# Designing a minibinder against a bacterial hydrogenase maturation protease

The surface this binder covers on its target, a bacterial hydrogenase maturation protease, is formed by helical stretches and the loops beside them. It mixes aromatic and aliphatic side chains with polar ones, including several aspartates. The binder is a 64-residue miniprotein that lays two helices across it.

Target sequence: MKRLILGLGNDLLTDDGIGIYIAEKLKSEIRNADVVCSADSGFGLMDHMLGYDQVILIDSIITGKAQIGDIHHYSSGDFTTHIPFSIHSTDIVSILEYSRKCGFSVPNRIDFLAVEIEDNQTFSEGFSTRIDLLKEDIVENIRMRIQKIFESNIPVIIK

Starting binder: MSKEEMKEELEKFIEKKKREIEAYKEEAKNPKERERSERMVRRAEIILRRFEEALRELEEELRQ

Modelled complex:
């Protein structure tokens, strides 16, 4: 099984960089997946996913309905779950479906881990005060969720 | 996403991939980077050709 963890965002836009930060921290710790940072969207994002069986996207979201630092989990394999809008996740589900129909080797399952943030518009390389305080706890929480996702995807034919 | 929107996104990607190929070809002029850069050119050219064919098919569908 070939696995990809994609940290998404723009680290010049305050909390929008949290996905990049998390992925950079995980690069040295995770050995059973490739870890990549990107600001790409659309087909550029799909290009990163070519040839992977499983993809986890780490991104940010502003819903205004959760505590700052809370982690939302969405999966493309669960039709009762909706993939959230994000400025980095243009209609990625449509693009992946199109790419699959064209014969490209795209993942069958995508998990989206989105951190609730408060500021993605201020030009800054640092985080808002709340995210900066929580960032290490957020990294640890994401790492545990990734491990759980990988454990739940063990092939049925394991004996 | 409409077929017209998909076509526009695909066109942007194809142009970006072409620029990526040219950048790798320029990198390959440095002996320290040559082997890796040439592998990246080959990979990117395969992807480009497949997406160019996909664009051609989508354009045909839009004419019908």

All structures and binding outcomes here are computed, and none has been measured. Each mutant is built on the running best and compared with it.

## 1. A to I at position 54

Owing to A to I at position 54, the modelled complex weakens. The binder's A54, in helix 2, makes a backbone hydrogen bond to target Y98. Isoleucine touches target Y98 and F104 but loses that bond, and farther away the salt bridge from binder R43 to target D47 disappears. The extra bulk probably shifts the helix.

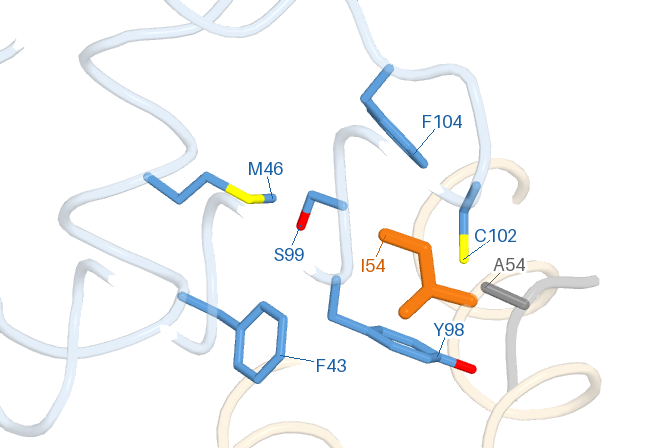
A to I at position 54 near target F43, Y98, C102 and F104, with the old side chain gray, the new one orange and target residues blue. Only one of the repeated predictions is pictured each time, with dashes for its possible hydrogen bonds; the text follows the consensus of the predictions, so the two can differ.

## 2. A to R at position 54

A to R at position 54 yields a binder predicted to grip the target less firmly than the running best. Arginine lies against target Y98 and C102, gains no salt bridge, and also gives up the backbone hydrogen bond. Flexibility does not seem to make a large side chain acceptable here.

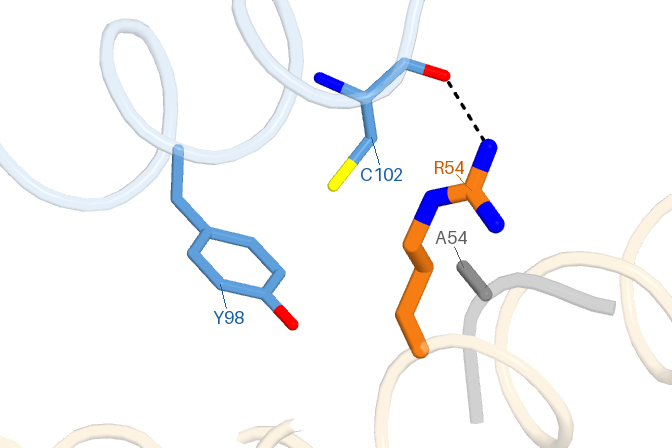
A to R at position 54, with target Y98 and C102.

## 3. L to Y at position 10

For L to Y at position 10, the computed call is much worse. The binder's L10, in helix 1, rests against target F43, whereas the tyrosine mutant cannot be placed reliably on the target. A rigid ring with a polar tip may be too much for this hydrophobic spot.

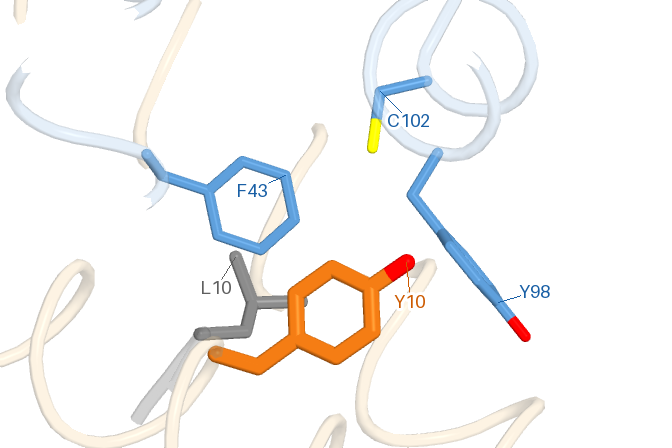
L to Y at position 10, with target F43, Y98 and C102.

## 4. K to I at position 17

Introducing K to I at position 17 sharply lowers the predicted affinity. The binder's K17, in helix 1, forms a salt bridge with target D47. Isoleucine has no charge to offer a carboxylate, which plausibly explains why no dependable binding arrangement emerges.

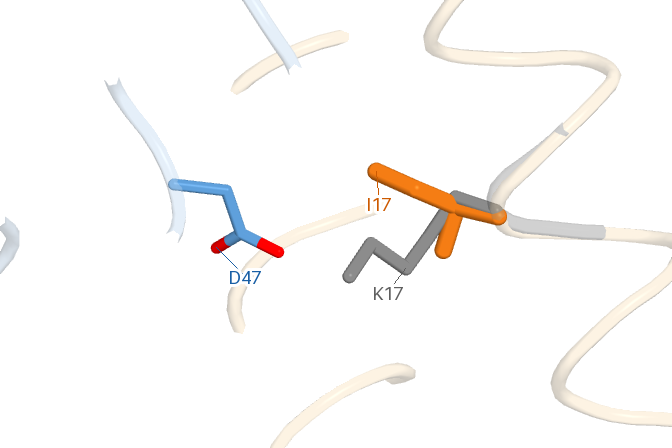
K to I at position 17, laid onto the earlier design's pose beside target D47.

## 5. R to F at position 50

With R to F at position 50, the expected affinity falls. The binder's R50, in helix 2, leans on target F104 and hydrogen-bonds to the backbone of target G103. Phenylalanine keeps only the F104 contact, and binder I47 loses touch with target L50. The ring may fit awkwardly enough to disturb its neighbour.

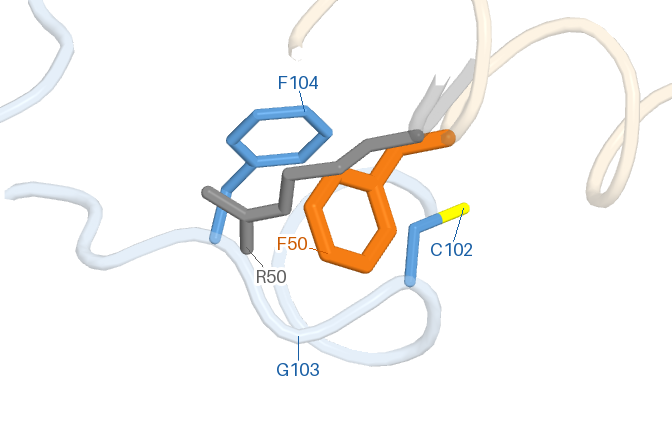
R to F at position 50, with target C102, G103 and F104.

## 6. R to I at position 50

Owing to R to I at position 50, the complex is predicted to strengthen, and this mutant becomes the running best. Isoleucine also sacrifices the bond to target G103 while staying against F104. This time binder I47 gains target F104 and binder L10 gains target Y98, though binder M6 loses target I95. The hydrogen bond is apparently dispensable if a compact side chain lets the surrounding surfaces settle together.

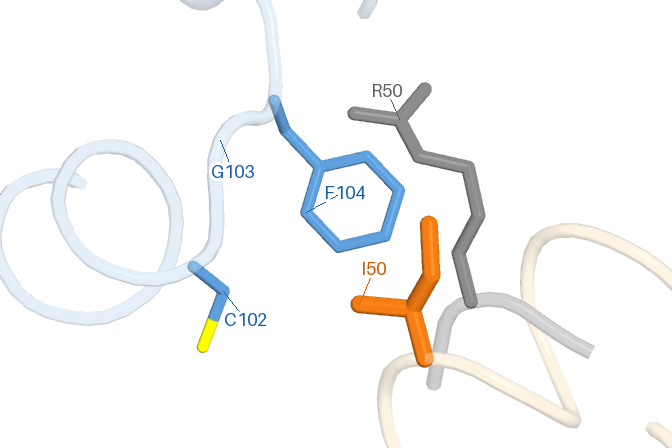
R to I at position 50, with target C102, G103 and F104.

## 7. M to I at position 6

M to I at position 6 gives a binder modelled to hold the target far less firmly than the running best. The binder's M6, in helix 1, spans target F43, S94 and Y98. Isoleucine keeps the aromatics but misses S94, suggesting that methionine's long, unbranched shape matters.

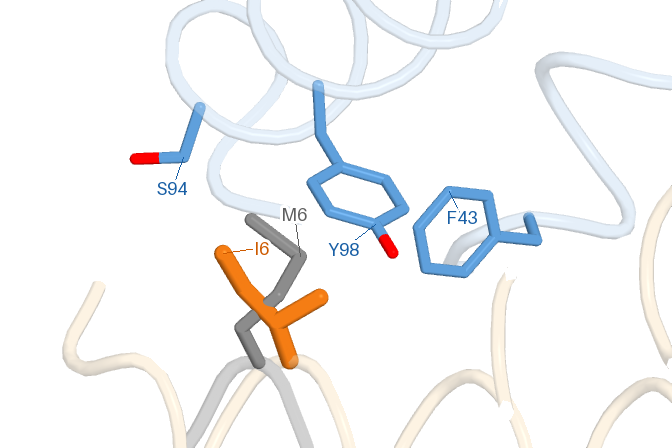
M to I at position 6, with target F43, S94 and Y98.

## 8. I to V at position 47

The prediction for I to V at position 47 is much worse. The binder's I47, in helix 2, bridges target L50 and F104. Valine, a carbon shorter, reaches neither and only grazes target D47, while binder F51 loses target M46. This hydrophobic cluster appears to loosen.

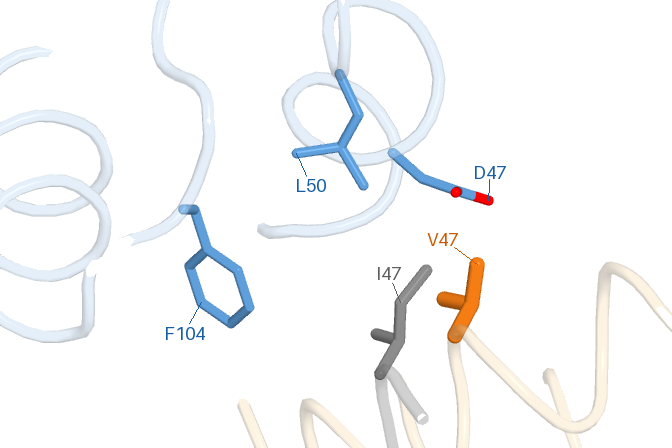
I to V at position 47, with target D47, L50 and F104.

## 9. I to V at position 47 and F to Y at position 51

Introducing I to V at position 47 together with F to Y at position 51 raises the predicted affinity, and both carry forward into the running best. Valine now reaches target L50 and F104. Binder Y51, in helix 2, keeps target F43 and F104, trades M46 and Y98 for C102, and hydrogen-bonds to S99. Binder I50 also gains target C102.

Since valine alone fares badly, tyrosine makes the difference in this background, perhaps by anchoring the helix through its hydroxyl. Whether valine adds anything is unknown, as tyrosine is never tried alongside I47.

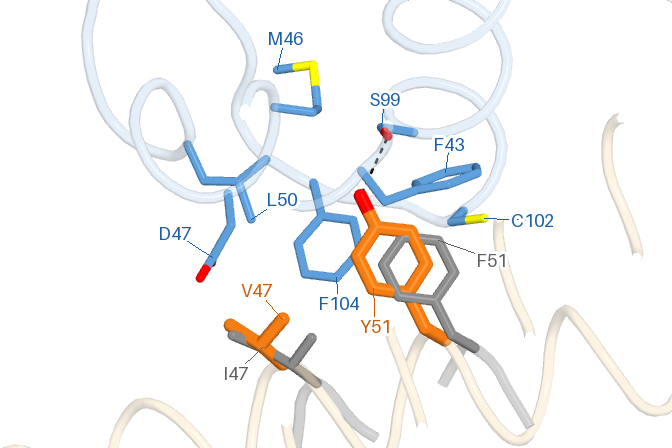
I to V at position 47 and F to Y at position 51, with target F43, L50, S99 and F104.

## 10. M to F at position 1 and R to H at position 43

With M to F at position 1 and R to H at position 43, the computed affinity drops steeply. In the running best, the binder's terminal M1 touches target S94 and I95, and its R43, in helix 2, engages target D47 through a salt bridge and a backbone hydrogen bond. The mutant's placement is uncertain. Histidine, shorter and mostly neutral, is a poor stand-in for arginine, but either substitution could be responsible.

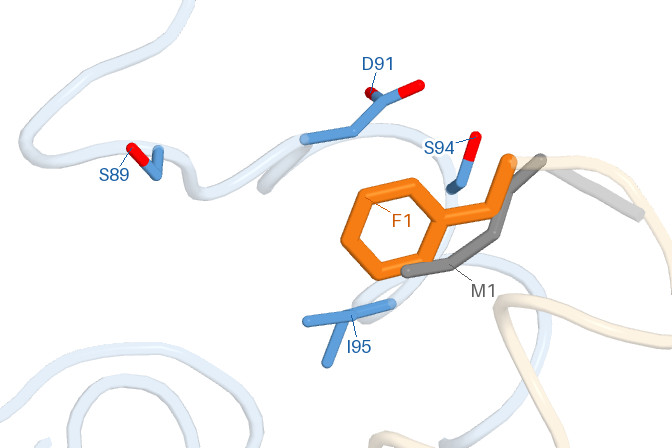
M to F at position 1, with target S89, D91, S94 and I95.

## 11. A to G at position 54

Owing to A to G at position 54, the modelled complex strengthens, giving a new running best. Glycine drops alanine's side-chain contact with target Y98 but keeps the backbone hydrogen bond, and binder Y51 regains contact with Y98. Glycine usually destabilizes a helix, so the likely compensation is a closer approach to the target.

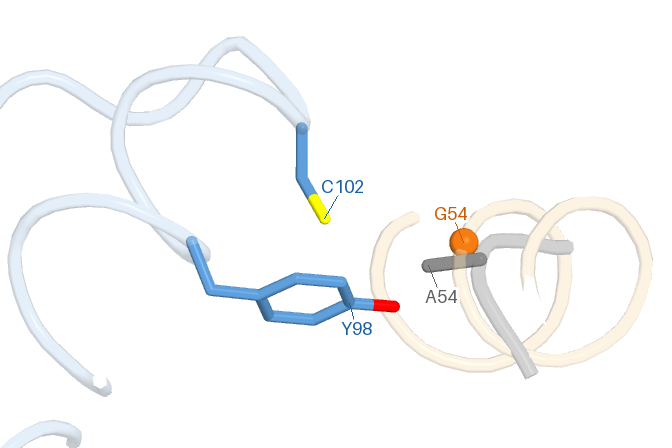
A to G at position 54, with target Y98 and C102.

## 12. L to D at position 58

L to D at position 58 produces a binder expected to grip far less firmly than the running best. The binder's L58, in helix 2, only brushes target Y98. Aspartate touches and hydrogen-bonds to Y98 and forms a salt bridge with target K101, while binder M1 loses target S94. These contacts do not explain so large a drop, though aspartate's poor helix propensity may contribute.

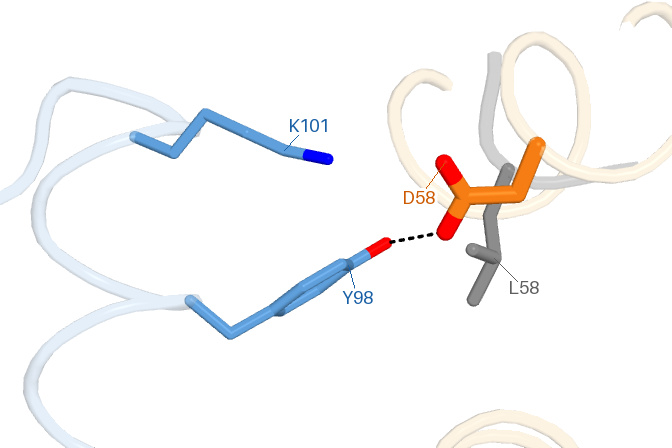
L to D at position 58, with target Y98 and K101.

## 13. M to D at position 6

For M to D at position 6, the computed verdict is much worse. In the running best, binder M6 nestles among target F43, S94, I95 and Y98. With aspartate, no trustworthy complex is modelled, probably because a short, charged side chain is costly to bury in these largely nonpolar surroundings.

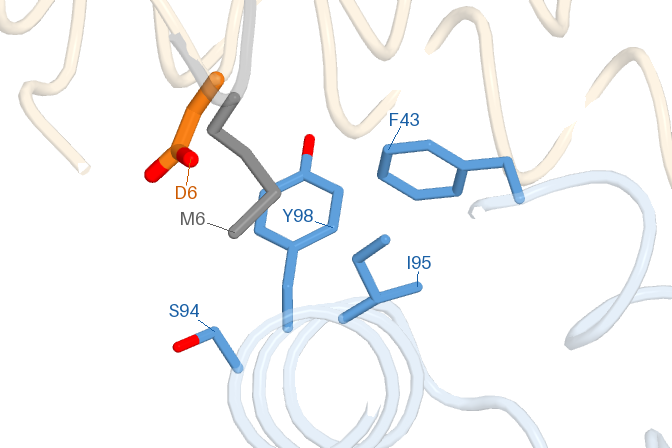
M to D at position 6, laid onto the earlier design's pose among target F43, S94, I95 and Y98.

## 14. M to F at position 6

Introducing M to F at position 6 greatly lowers the expected affinity. Phenylalanine restores none of the certainty lost with aspartate: how the mutant sits on the target is again unresolved. Taken with the isoleucine result, this suggests that hydrophobicity is not enough, and that the space between target F43 and Y98 suits a slender, flexible chain.

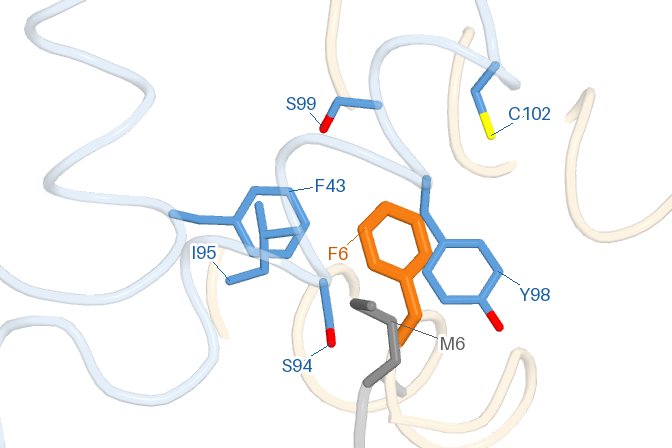
M to F at position 6, with target F43, S94, I95 and Y98.

## 15. Y to F at position 51

With Y to F at position 51, the predicted affinity falls a long way. Phenylalanine keeps tyrosine's neighbours and adds target M46 and C102, but the hydrogen bond to target S99 goes, and binder V47 loses target L50. Only the hydroxyl has been removed, which supports its role as an anchor, at least alongside V47.

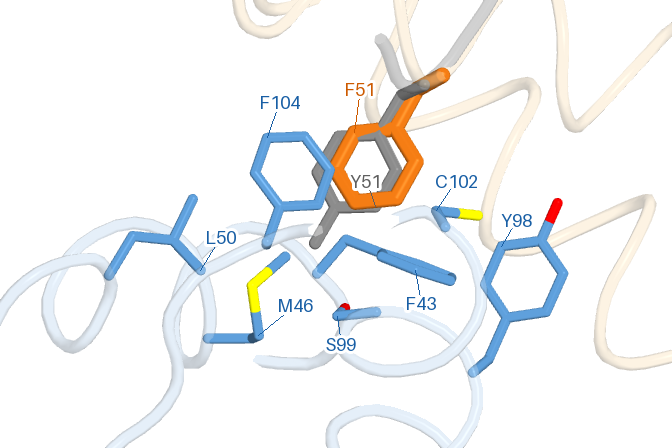
Y to F at position 51, with target F43, M46, L50, S99 and F104.

## 16. F to Y at position 13

Owing to F to Y at position 13, the computed complex weakens greatly. The binder's F13, in helix 1, covers target F43, G44 and D47. Tyrosine keeps these contacts and hydrogen-bonds to D47, but binder R43 loses its salt bridge and backbone bond to that residue, and binder M1 loses target S94. The hydroxyl seems to displace a better partner.

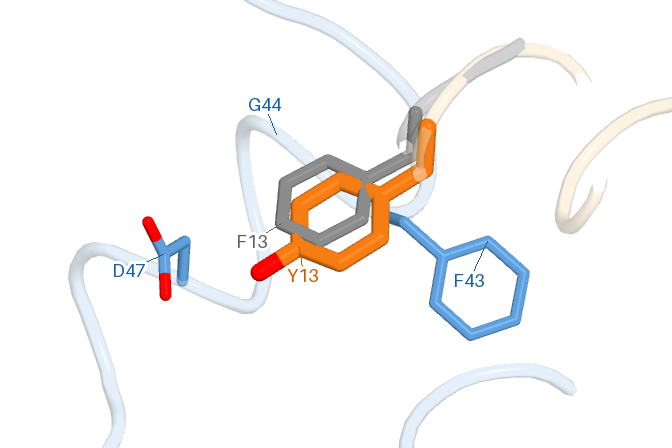
F to Y at position 13, with target F43, G44 and D47.

## 17. G to L at position 54

G to L at position 54 yields a binder predicted to hold on less firmly than the running best. Leucine meets target Y98, C102 and F104 at the cost of the backbone hydrogen bond. Amid other rearrangements, binder L10 loses target Y98, V47 loses F104 and I50 loses C102. As with isoleucine and arginine, bulk here probably acts as a wedge.

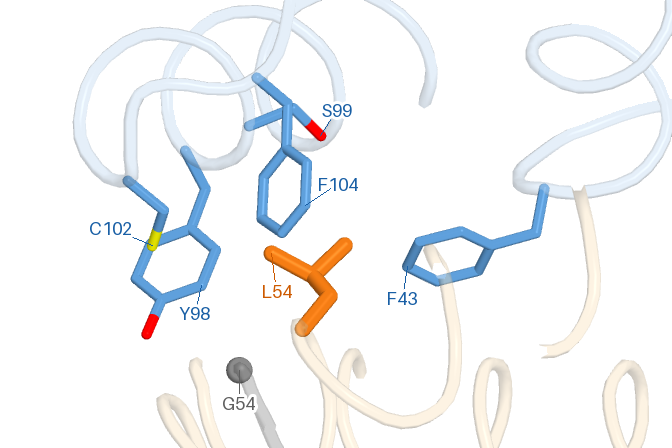
G to L at position 54, with target F43, Y98, C102 and F104.

## 18. I to V at position 50

For I to V at position 50, the computed call is no real difference, so isoleucine stays. Valine touches target C102 and F104 just as isoleucine does, suggesting that either compact, branched side chain is sufficient.

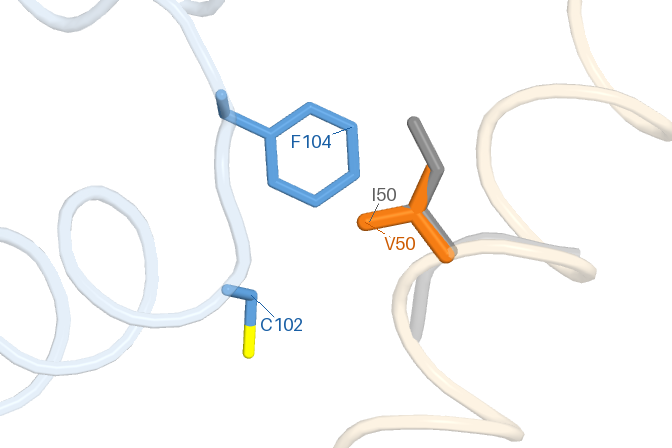
I to V at position 50, with target C102 and F104.

## What this target wants

The best design overall is mutant 11, which carries V47, I50, Y51 and G54. It has a confidently modelled interface and is predicted to bind far better than the starting binder.

Final binder: MSKEEMKEELEKFIEKKKREIEAYKEEAKNPKERERSERMVRRAEIVLRIYEEGLRELEEELRQ

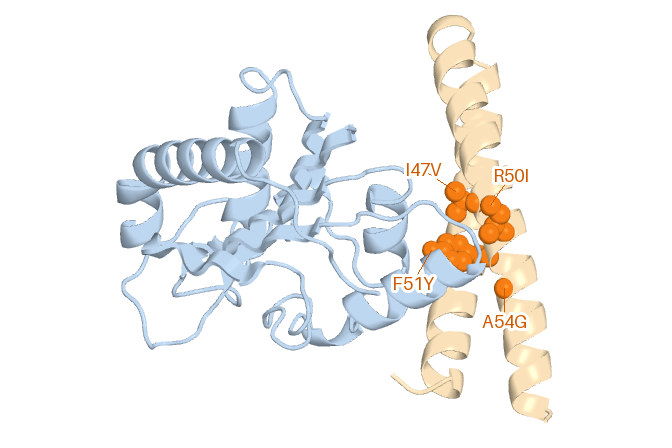
The whole final complex, with the target pale blue, the binder pale orange and side chains that differ from the start as orange spheres.

On helix 1, the predictions favor a hydrophobic face around target F43 and Y98, with flexible methionine at binder position 6, leucine at 10 and phenylalanine at 13. They also favor positive partners for the target's aspartates: binder K17 and R43 for D47, and K16 for D40, although K16 is never varied and R43 changes only in a double mutant.

On helix 2, they favor isoleucine or valine at binder position 50 against target C102 and F104, tyrosine at 51 to reach target S99, and glycine at 54 so the backbone can approach target Y98. Valine at 47 serves against target L50 and F104 only when paired with Y51.

The predictions argue against bulk at binder position 54, rings at 6 or 50, tyrosine at 10 or 13, isoleucine at 6 or 17, and aspartate at 6 or 58. A new contact alone is a poor guide, since several mutants gain one while disturbing others and are predicted to bind less well.